A tryptophan on a short helix stood out in the binding site on nitrogen regulation protein NR(I) from Planctomycetia. Around its large indole ring lay hydrophobic and acidic side chains, a surface against which an antibody Fv was varied one mutant at a time. All structures and outcomes described here were computed by a structure prediction model, and none was tested experimentally.

Target sequence: MNTPAVRKINVVVVDDDPAMKRLLEQMLLTNFGDSLNLWAFTDPHEAQQWMDQICCDLLISDIEMPEIDGMGMLIFAKRRNAWTQVIFLTGHSSWDRVTEAIENGASDFLLKPLDKSELIKLINQELERFVRWQTALRGKRAAAT

Starting Fv: VH: QVQLQESGPGLVKPSETLSLTCTVSGFSVTRSLLHWVRQAPGKGLEWLGVILTPNTAIYNTPFTSRLTISVDTSKNQFSLKLSSVTAADTAVYYCARMRSGSNWHWGQGTLVTVSS VL: EIVLTQSPDFQSVTPKEKVTITCRASQSVGNNLHWYQQKPDQSPKLLIKHASTLLSGIPSRFSGSGSGTDFTLTINSLEAEDAATYYCQQAFSLPITFGQGTKLEIK

Here is the predicted structure of the unmutated complex.
Amino acid sequence: MNTPAVRKINVVVVDDDPAMKRLLEQMLLTNFGDSLNLWAFTDPHEAQQWMDQICCDLLISDIEMPEIDGMGMLIFAKRRNAWTQVIFLTGHSSWDRVTEAIENGASDFLLKPLDKSELIKLINQELERFVRWQTALRGKRAAAT
Amino acid sequence: QVQLQESGPGLVKPSETLSLTCTVSGFSVTRSLLHWVRQAPGKGLEWLGVILTPNTAIYNTPFTSRLTISVDTSKNQFSLKLSSVTAADTAVYYCARMRSGSNWHWGQGTLVTVSS
Amino acid sequence: EIVLTQSPDFQSVTPKEKVTITCRASQSVGNNLHWYQQKPDQSPKLLIKHASTLLSGIPSRFSGSGSGTDFTLTINSLEAEDAATYYCQQAFSLPITFGQGTKLEIK
């Protein structure tokens, strides 16, 4: 079955470390630039303000950040759109936070230091999930027309 | 009502792959934080790894090249595979659920002996 | 990796006496230190989580204390059924680690 055309996935990246944010931004654009729309932030307040303006499909967030941590970002994203997938970046000293995140609906995790192959694998899985979701929505919309 | 039960062969030959299944009930396998721990006879407890989601498992460093932990959501089963075993891998193997905010649950354990 | 060192490794104890077991972490684990009891041929049983929180159904003679790097499990009046091996475990960071164990026997 041919896959119908779908809109680009809207991806938001949040990490208070500017070097990590830049690394993620470069990896995502280099490997997926034609397949996604990307906004990257070091300030979670700015990220939340942007997510009020756009439909966020995938949030990639550091699990530990000042003021608004990853749990705050998870709750915020799910309150806007229940289908928003949330992937956390985590270090080995964040185990309690990883446990809490899973219990509250996190979709997946990436361990620091980042492995490029694991990032690519996980984003491909999220893209495939997004296409299936959007195909179902376009099918329903086409039928109603 | 949470229950965990390990199963698998009790004897494995050296250099082969040890395969175990943890069958669970009373909770969802997709968001369960299932751990594998082993205990060699007369020795202490050794953490092997945890599966966080169907896509993500974390392994203790000595096992990263030999260990695979996975889940079959349709069967409510977790699996452990440990390749290239030696006598040092003889142990009782436990699956365990360790969640914040709830009681932690351990399976009964299954002894695996690695011998010619 | 965080190493947990228990003391003593072994203790033979008269019933009704007080028993103290210590656990020292190689770096701070905050309150993420948990105590287990294991009897022969049984799986580990959680007694205390987060240093001092006694689990439902565990006798009140068990208590835990400490934070950071130094932790204590206390049995205030030993019963015969308390003969077992005791382990501390940290869940502050991966890998999850256990102490080497403390075996208690009844005199």

HC and LC mark the antibody's heavy and light chains, each numbered sequentially. At the start, target Trp95 was surrounded by HC Leu33, His35, Val50 and Leu52 and by LC Leu94. Nearby, HC Arg99 formed a salt bridge with target Glu103, and CDR-H2 hydrogen-bonded to target Asp108. Each mutant was built on, and compared with, the best design at that point, called the working design.

The first mutant, LC Phe92Lys in CDR-L3, was predicted to bind more tightly. The phenylalanine had only grazed target Ser93 and Trp95, whereas the lysine lay against target Asp96 and formed a salt bridge with it. Pairing these charges apparently outweighed the loss of contacts between HC His35 and target Trp95 and between LC Ser93 and target Ser93. The mutation was kept.

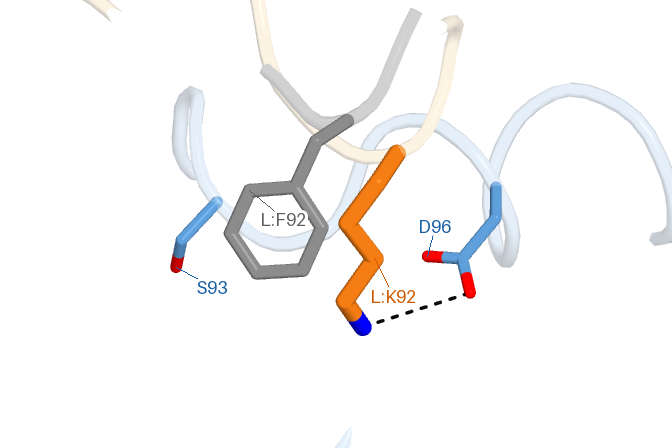
LC Phe92Lys, with the old side chain in gray, the new one in orange, and target Ser93 and Asp96 in blue. Dashes in these pictures mark polar contacts in a single prediction; the text goes by what most predictions agree on, which may be fewer bonds.

At the same position, LC Lys92Gln was expected to reduce affinity. Glutamine is long and polar but neutral, so it could not replace the salt bridge to target Asp96, and its placement was uncertain. This suggested that the charge mattered, and the lysine stayed.

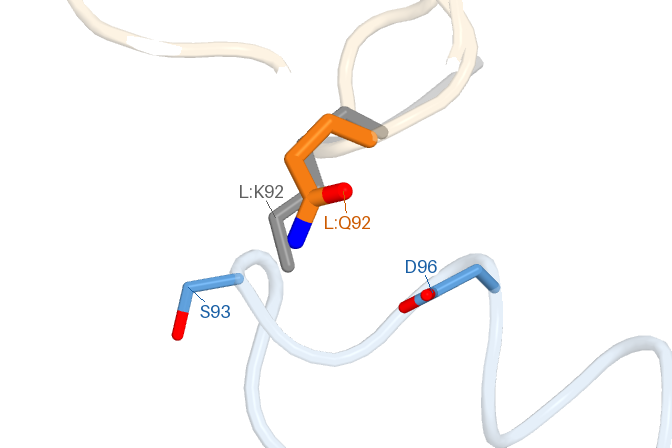
LC Lys92Gln beside target Ser93 and Asp96.

For HC Pro54Arg in CDR-H2, the predicted effect was positive. Neither residue made a consistent contact with the target, but HC Asn55 now reached target Lys121, and HC Ile58 met target Trp95. Proline restricts the backbone, so replacing it may have let the loop settle better. The arginine joined the working design.

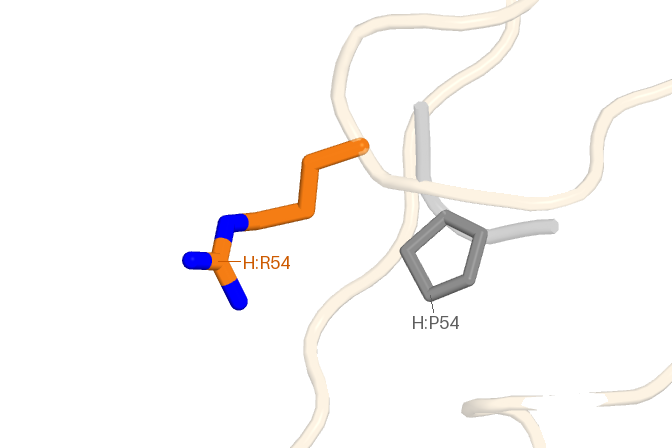
HC Pro54Arg, with no target residue near enough to be drawn.

LC Ala91Leu in CDR-L3 was predicted to bind more weakly and was dropped. The alanine's backbone had hydrogen-bonded to that of target Asp96, while the leucine merely brushed target Trp95 and Asp96. CDR-H2 also lost contacts with target Phe109 and Lys121, although HC Arg54 gained a salt bridge to target Glu126. The added bulk probably prevented the close approach that a backbone bond needs.

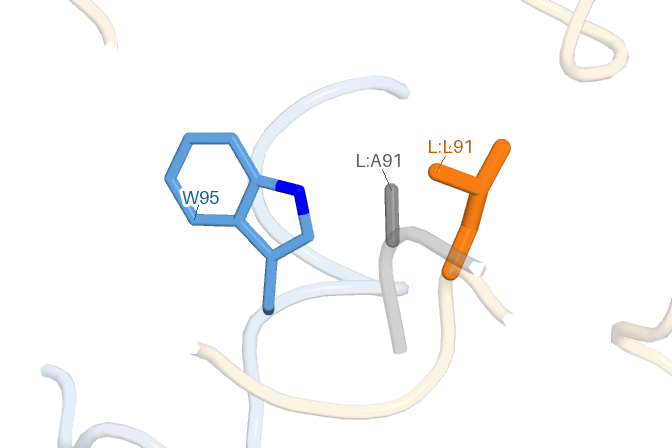
LC Ala91Leu next to target Trp95.

In the same loop, LC Leu94Tyr had a negative predicted effect. The leucine had rested against target His92 and Trp95 and shared a backbone hydrogen bond with the histidine. Tyrosine kept only the tryptophan contact, and the heavy chain gained some contacts while losing others at target Phe109 and Lys121. The larger, rigid ring seemed to shift the fit, and leucine was retained.

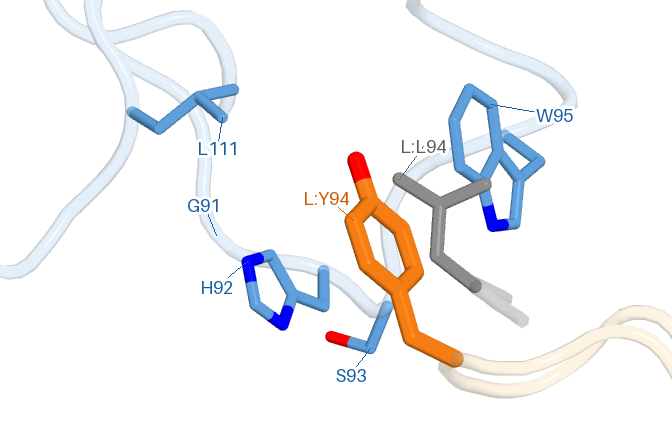
LC Leu94Tyr among target Gly91, His92, Ser93, Trp95 and Leu111.

Combining HC Leu33Ile in CDR-H1 with LC Asn32Asp in CDR-L1 was expected to reduce affinity sharply. The leucine had nestled against target Trp95, Thr99 and Ile102, and the asparagine had lightly touched target Asp96. Neither replacement could be placed reliably. Isoleucine's branching near the backbone may have spoiled the hydrophobic fit, or the aspartate may have repelled target Asp96, but the effects could not be separated. Both were discarded.

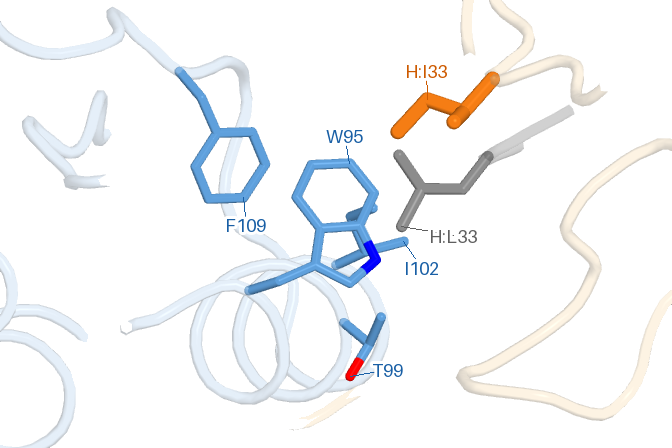
HC Leu33Ile with target Trp95, Thr99, Ile102 and Phe109.

HC Arg31Tyr, in CDR-H1, gave a mutant predicted to bind more weakly. The arginine had skimmed target Ile102, Gly105 and Ala106. Tyrosine made a hydrogen bond to the backbone of target Ser107, but CDR-H2 lost contacts with target Trp95, Phe109 and Lys121. The local gain apparently did not cover the losses elsewhere, and the arginine remained.

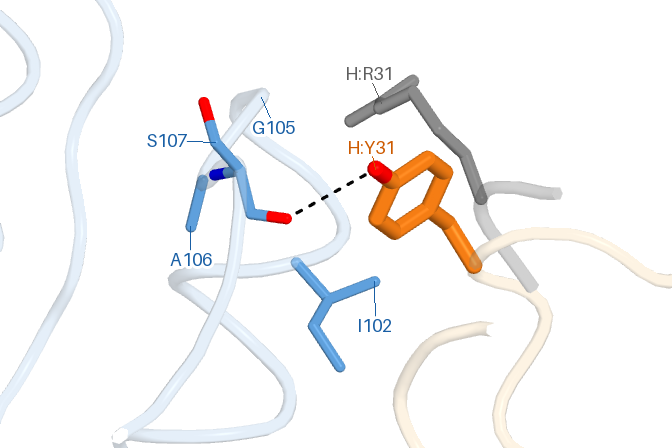
HC Arg31Tyr near target Ile102, Gly105, Ala106 and Ser107.

Together, HC Ser32Gln in CDR-H1 and HC Ser100Ala in CDR-H3 were expected to enhance affinity greatly. The alanine gave up the serine's side-chain hydrogen bond to target Glu103, kept the backbone one, and settled against target Thr99 and Glu100. A methyl group may suit that helix surface better than a hydroxyl. HC position 32 had no lasting target contact before or after, though neighboring HC Arg31 now leaned on target Ser107. Neither mutation was tested alone, so the credit belonged to the pair, and both were carried forward.

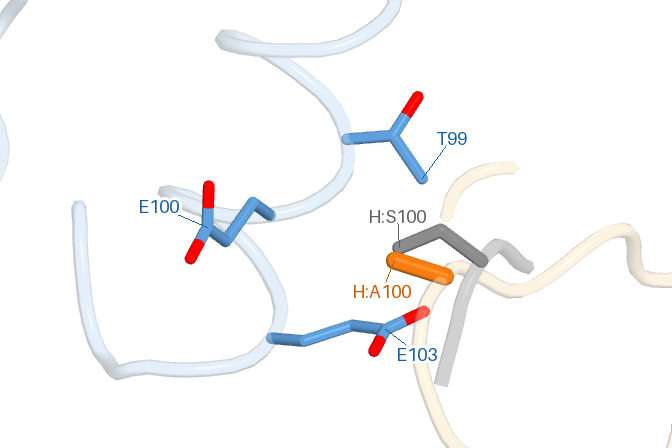
HC Ser100Ala alongside target Thr99, Glu100 and Glu103.

LC Asn31Ser in CDR-L1 left predicted affinity essentially unchanged. This fitted a position where neither side chain engaged the target in any regular way. The working design kept its asparagine.

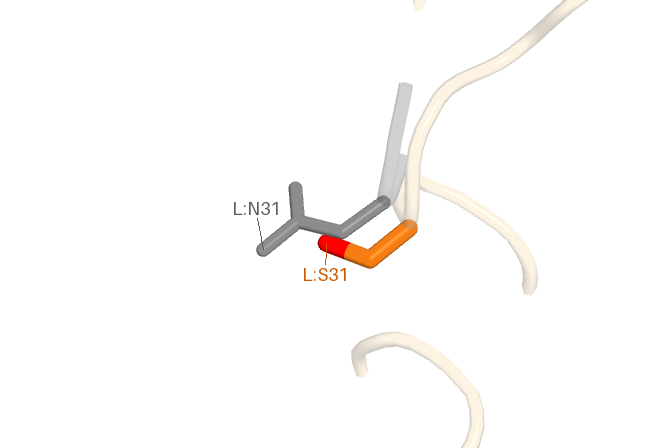
LC Asn31Ser, with no target residue within drawing distance.

The predicted effect of HC Leu52Val in CDR-H2 was strongly negative. Leucine had contacted target Ile102, Asp108 and Phe109, and the shorter valine no longer reached the aspartate. Across the interface, LC Ala91 lost its backbone bond to target Asp96, and LC Ile96 parted from target Trp95. The leucine's length probably helped seat the whole Fv, and it was left in place.

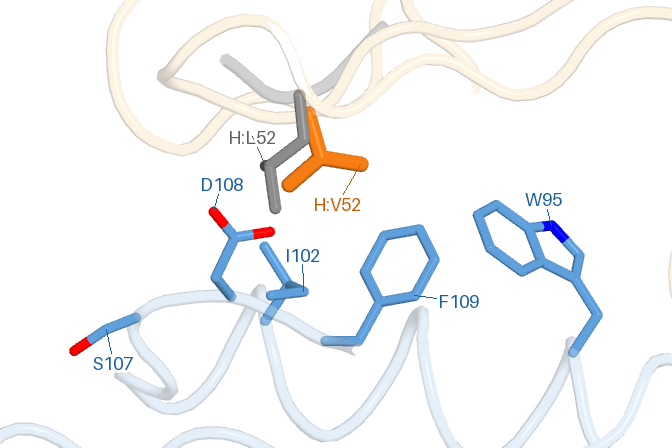
HC Leu52Val amid target Trp95, Ile102, Ser107, Asp108 and Phe109.

In CDR-H3, HC Ser102Gly was expected to reduce affinity and was not adopted. Neither residue held a contact with the target, but backbone hydrogen bonds disappeared between HC Gly101 and target Glu103 and between LC Ala91 and target Asp96. A second consecutive glycine may have made the loop too flexible.

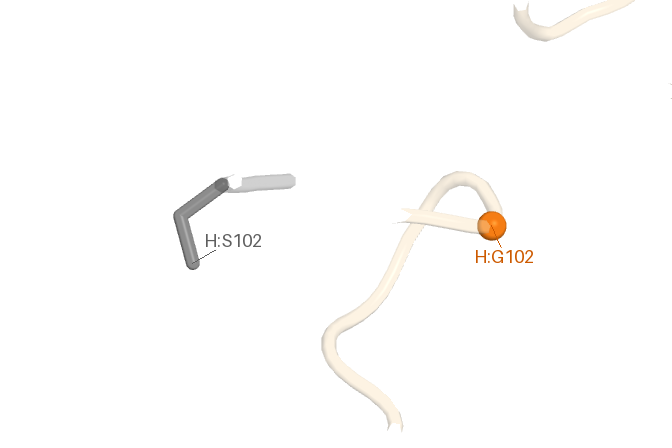
HC Ser102Gly, with the old binder laid onto the new pose and no target residue close enough to draw.

The mutant carrying HC Arg31Asn and LC Ala91Ser was predicted to bind more weakly. In the working design, the arginine hydrogen-bonded to the backbone of target Ala106 and lay against target Ser107, whereas the shorter asparagine made only glancing contact. The serine preserved the backbone bond to target Asp96. New contacts appeared at target Asp96 and Asp108, but HC Asn55 lost its hydrogen bond to target Gln125. Lost reach at HC position 31 was a plausible but unproven cause, and neither mutation was kept.

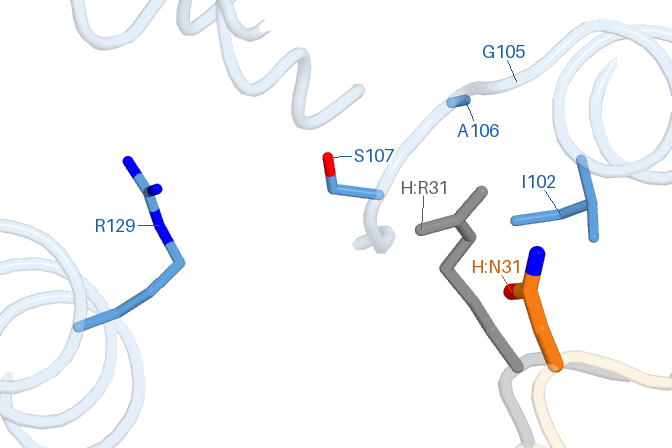
HC Arg31Asn with target Ile102, Gly105, Ala106, Ser107 and Arg129.

Pairing HC Met98Ala in CDR-H3 with LC Ala91Ser had a negative predicted effect. The methionine's faint contacts with target Thr99 and Glu103 vanished, and both HC Arg99 and HC Gly101 let go of that glutamate. The serine again held its backbone bond, while LC Asn32 gained contact with target Asp96. The methionine may have braced CDR-H3, although this pair could not establish that. The working design stayed as it was.

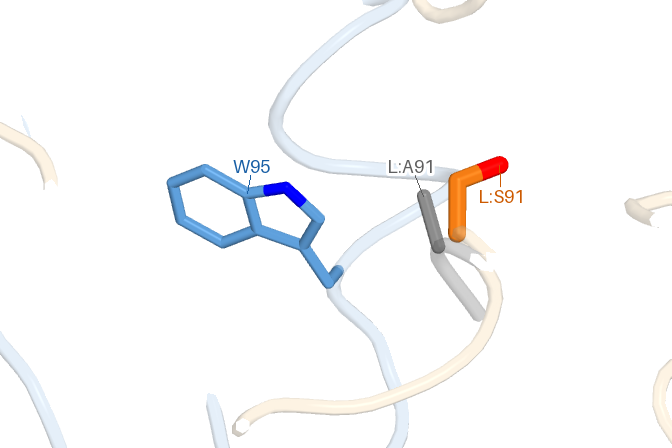
LC Ala91Ser beside target Trp95.

With HC Arg31Asn and HC Met98Ala together, the Fv was predicted to bind much more weakly. The asparagine lacked the arginine's bond to target Ala106, and the alanine made no stable contact. Hydrogen bonds from HC Asn55 to target Gln125 and from HC Gly101 to target Glu103 also broke. Losses across the heavy-chain loops probably added up, and the pair was set aside.

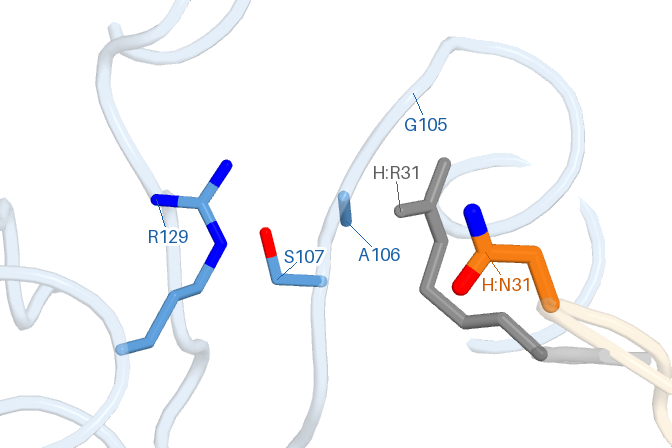
HC Arg31Asn near target Gly105, Ala106, Ser107 and Arg129.

HC Ser102Gly combined with LC Asn31Ser was expected to reduce affinity and was not retained. Neither position engaged the target before or after, so the contacts offered no explanation. The earlier single mutants pointed to the glycine as the likelier cause.

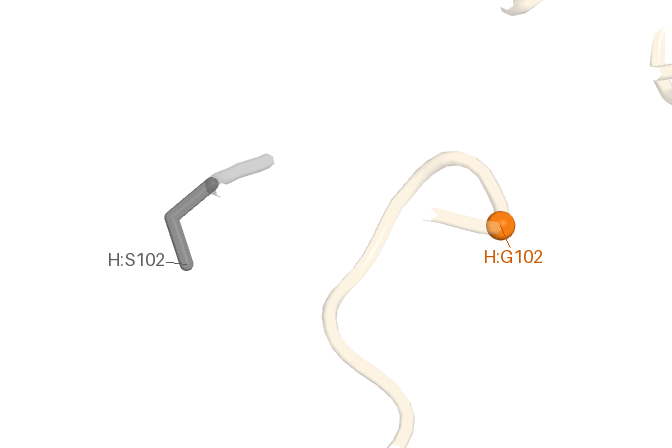
HC Ser102Gly, shown by overlaying the old binder on the new pose, with no target residue near enough to appear.

For HC Arg31Asn with HC Ser102Gly, the predicted effect was strongly negative, and both were rejected. The asparagine again lost the bond to target Ala106, and the glycine had no consistent partner. Hydrogen bonds to target Gln125 and Asp96 went too, as did the contact of LC Ile96 with target Trp95. HC Arg54 gained a salt bridge to target Glu126 but approached the like-charged target Arg129. The drop exceeded that for the glycine alone, suggesting that the asparagine added a cost.

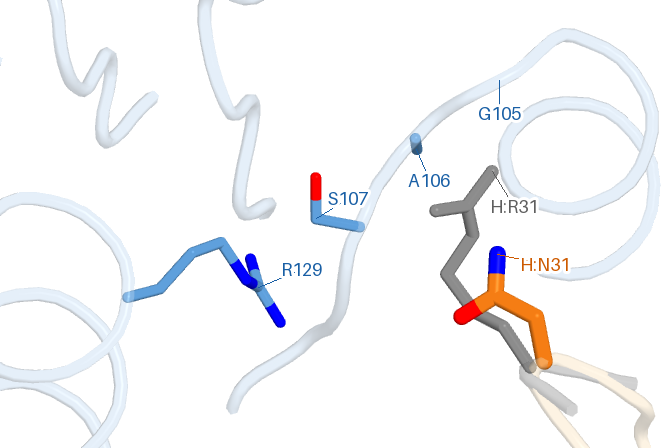
HC Arg31Asn alongside target Gly105, Ala106, Ser107 and Arg129.

The best design overall carried LC Phe92Lys and HC Ser32Gln, Pro54Arg and Ser100Ala. It was predicted to bind much more tightly than the starting Fv, and its interface was modelled with confidence.

Final Fv: VH: QVQLQESGPGLVKPSETLSLTCTVSGFSVTRQLLHWVRQAPGKGLEWLGVILTRNTAIYNTPFTSRLTISVDTSKNQFSLKLSSVTAADTAVYYCARMRAGSNWHWGQGTLVTVSS VL: EIVLTQSPDFQSVTPKEKVTITCRASQSVGNNLHWYQQKPDQSPKLLIKHASTLLSGIPSRFSGSGSGTDFTLTINSLEAEDAATYYCQQAKSLPITFGQGTKLEIK

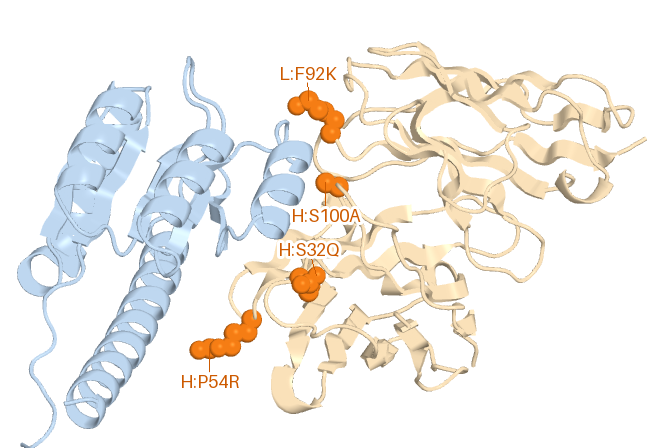
The whole final complex, with the target in pale blue, the binder in pale orange and the side chains that differ from the start as orange spheres.

Against this target, the predictions favored an aliphatic core. HC Leu33, HC Val50, LC Leu94 and LC Ile96 enclosed target Trp95, while HC Leu52 and Ile58 covered the patch formed by target Ile102, Phe109 and Leu111. Around the core they favored positive charges facing acids, with LC Lys92 at target Asp96 and HC Arg99 at target Glu103. Small residues suited the places where the antibody's backbone bonded to the target, at LC Ala91, HC Gly101 and HC Ala100, the last tested only alongside HC Gln32. The long HC Arg31 and the polar HC Asn55 and Thr56 supplied hydrogen bonds to target Ala106, Gln125 and Asp108, respectively.

The predictions disfavored a neutral residue at LC position 92, extra bulk at LC positions 91 and 94, a shorter side chain at HC position 52 and tyrosine at HC position 31. Every pair containing HC Arg31Asn or Met98Ala also fared worse, as did HC Leu33Ile with LC Asn32Asp. Even away from direct contact, the predictions preferred arginine to proline at HC position 54 and serine to glycine at HC position 102, probably because those residues shaped the loops that met the target.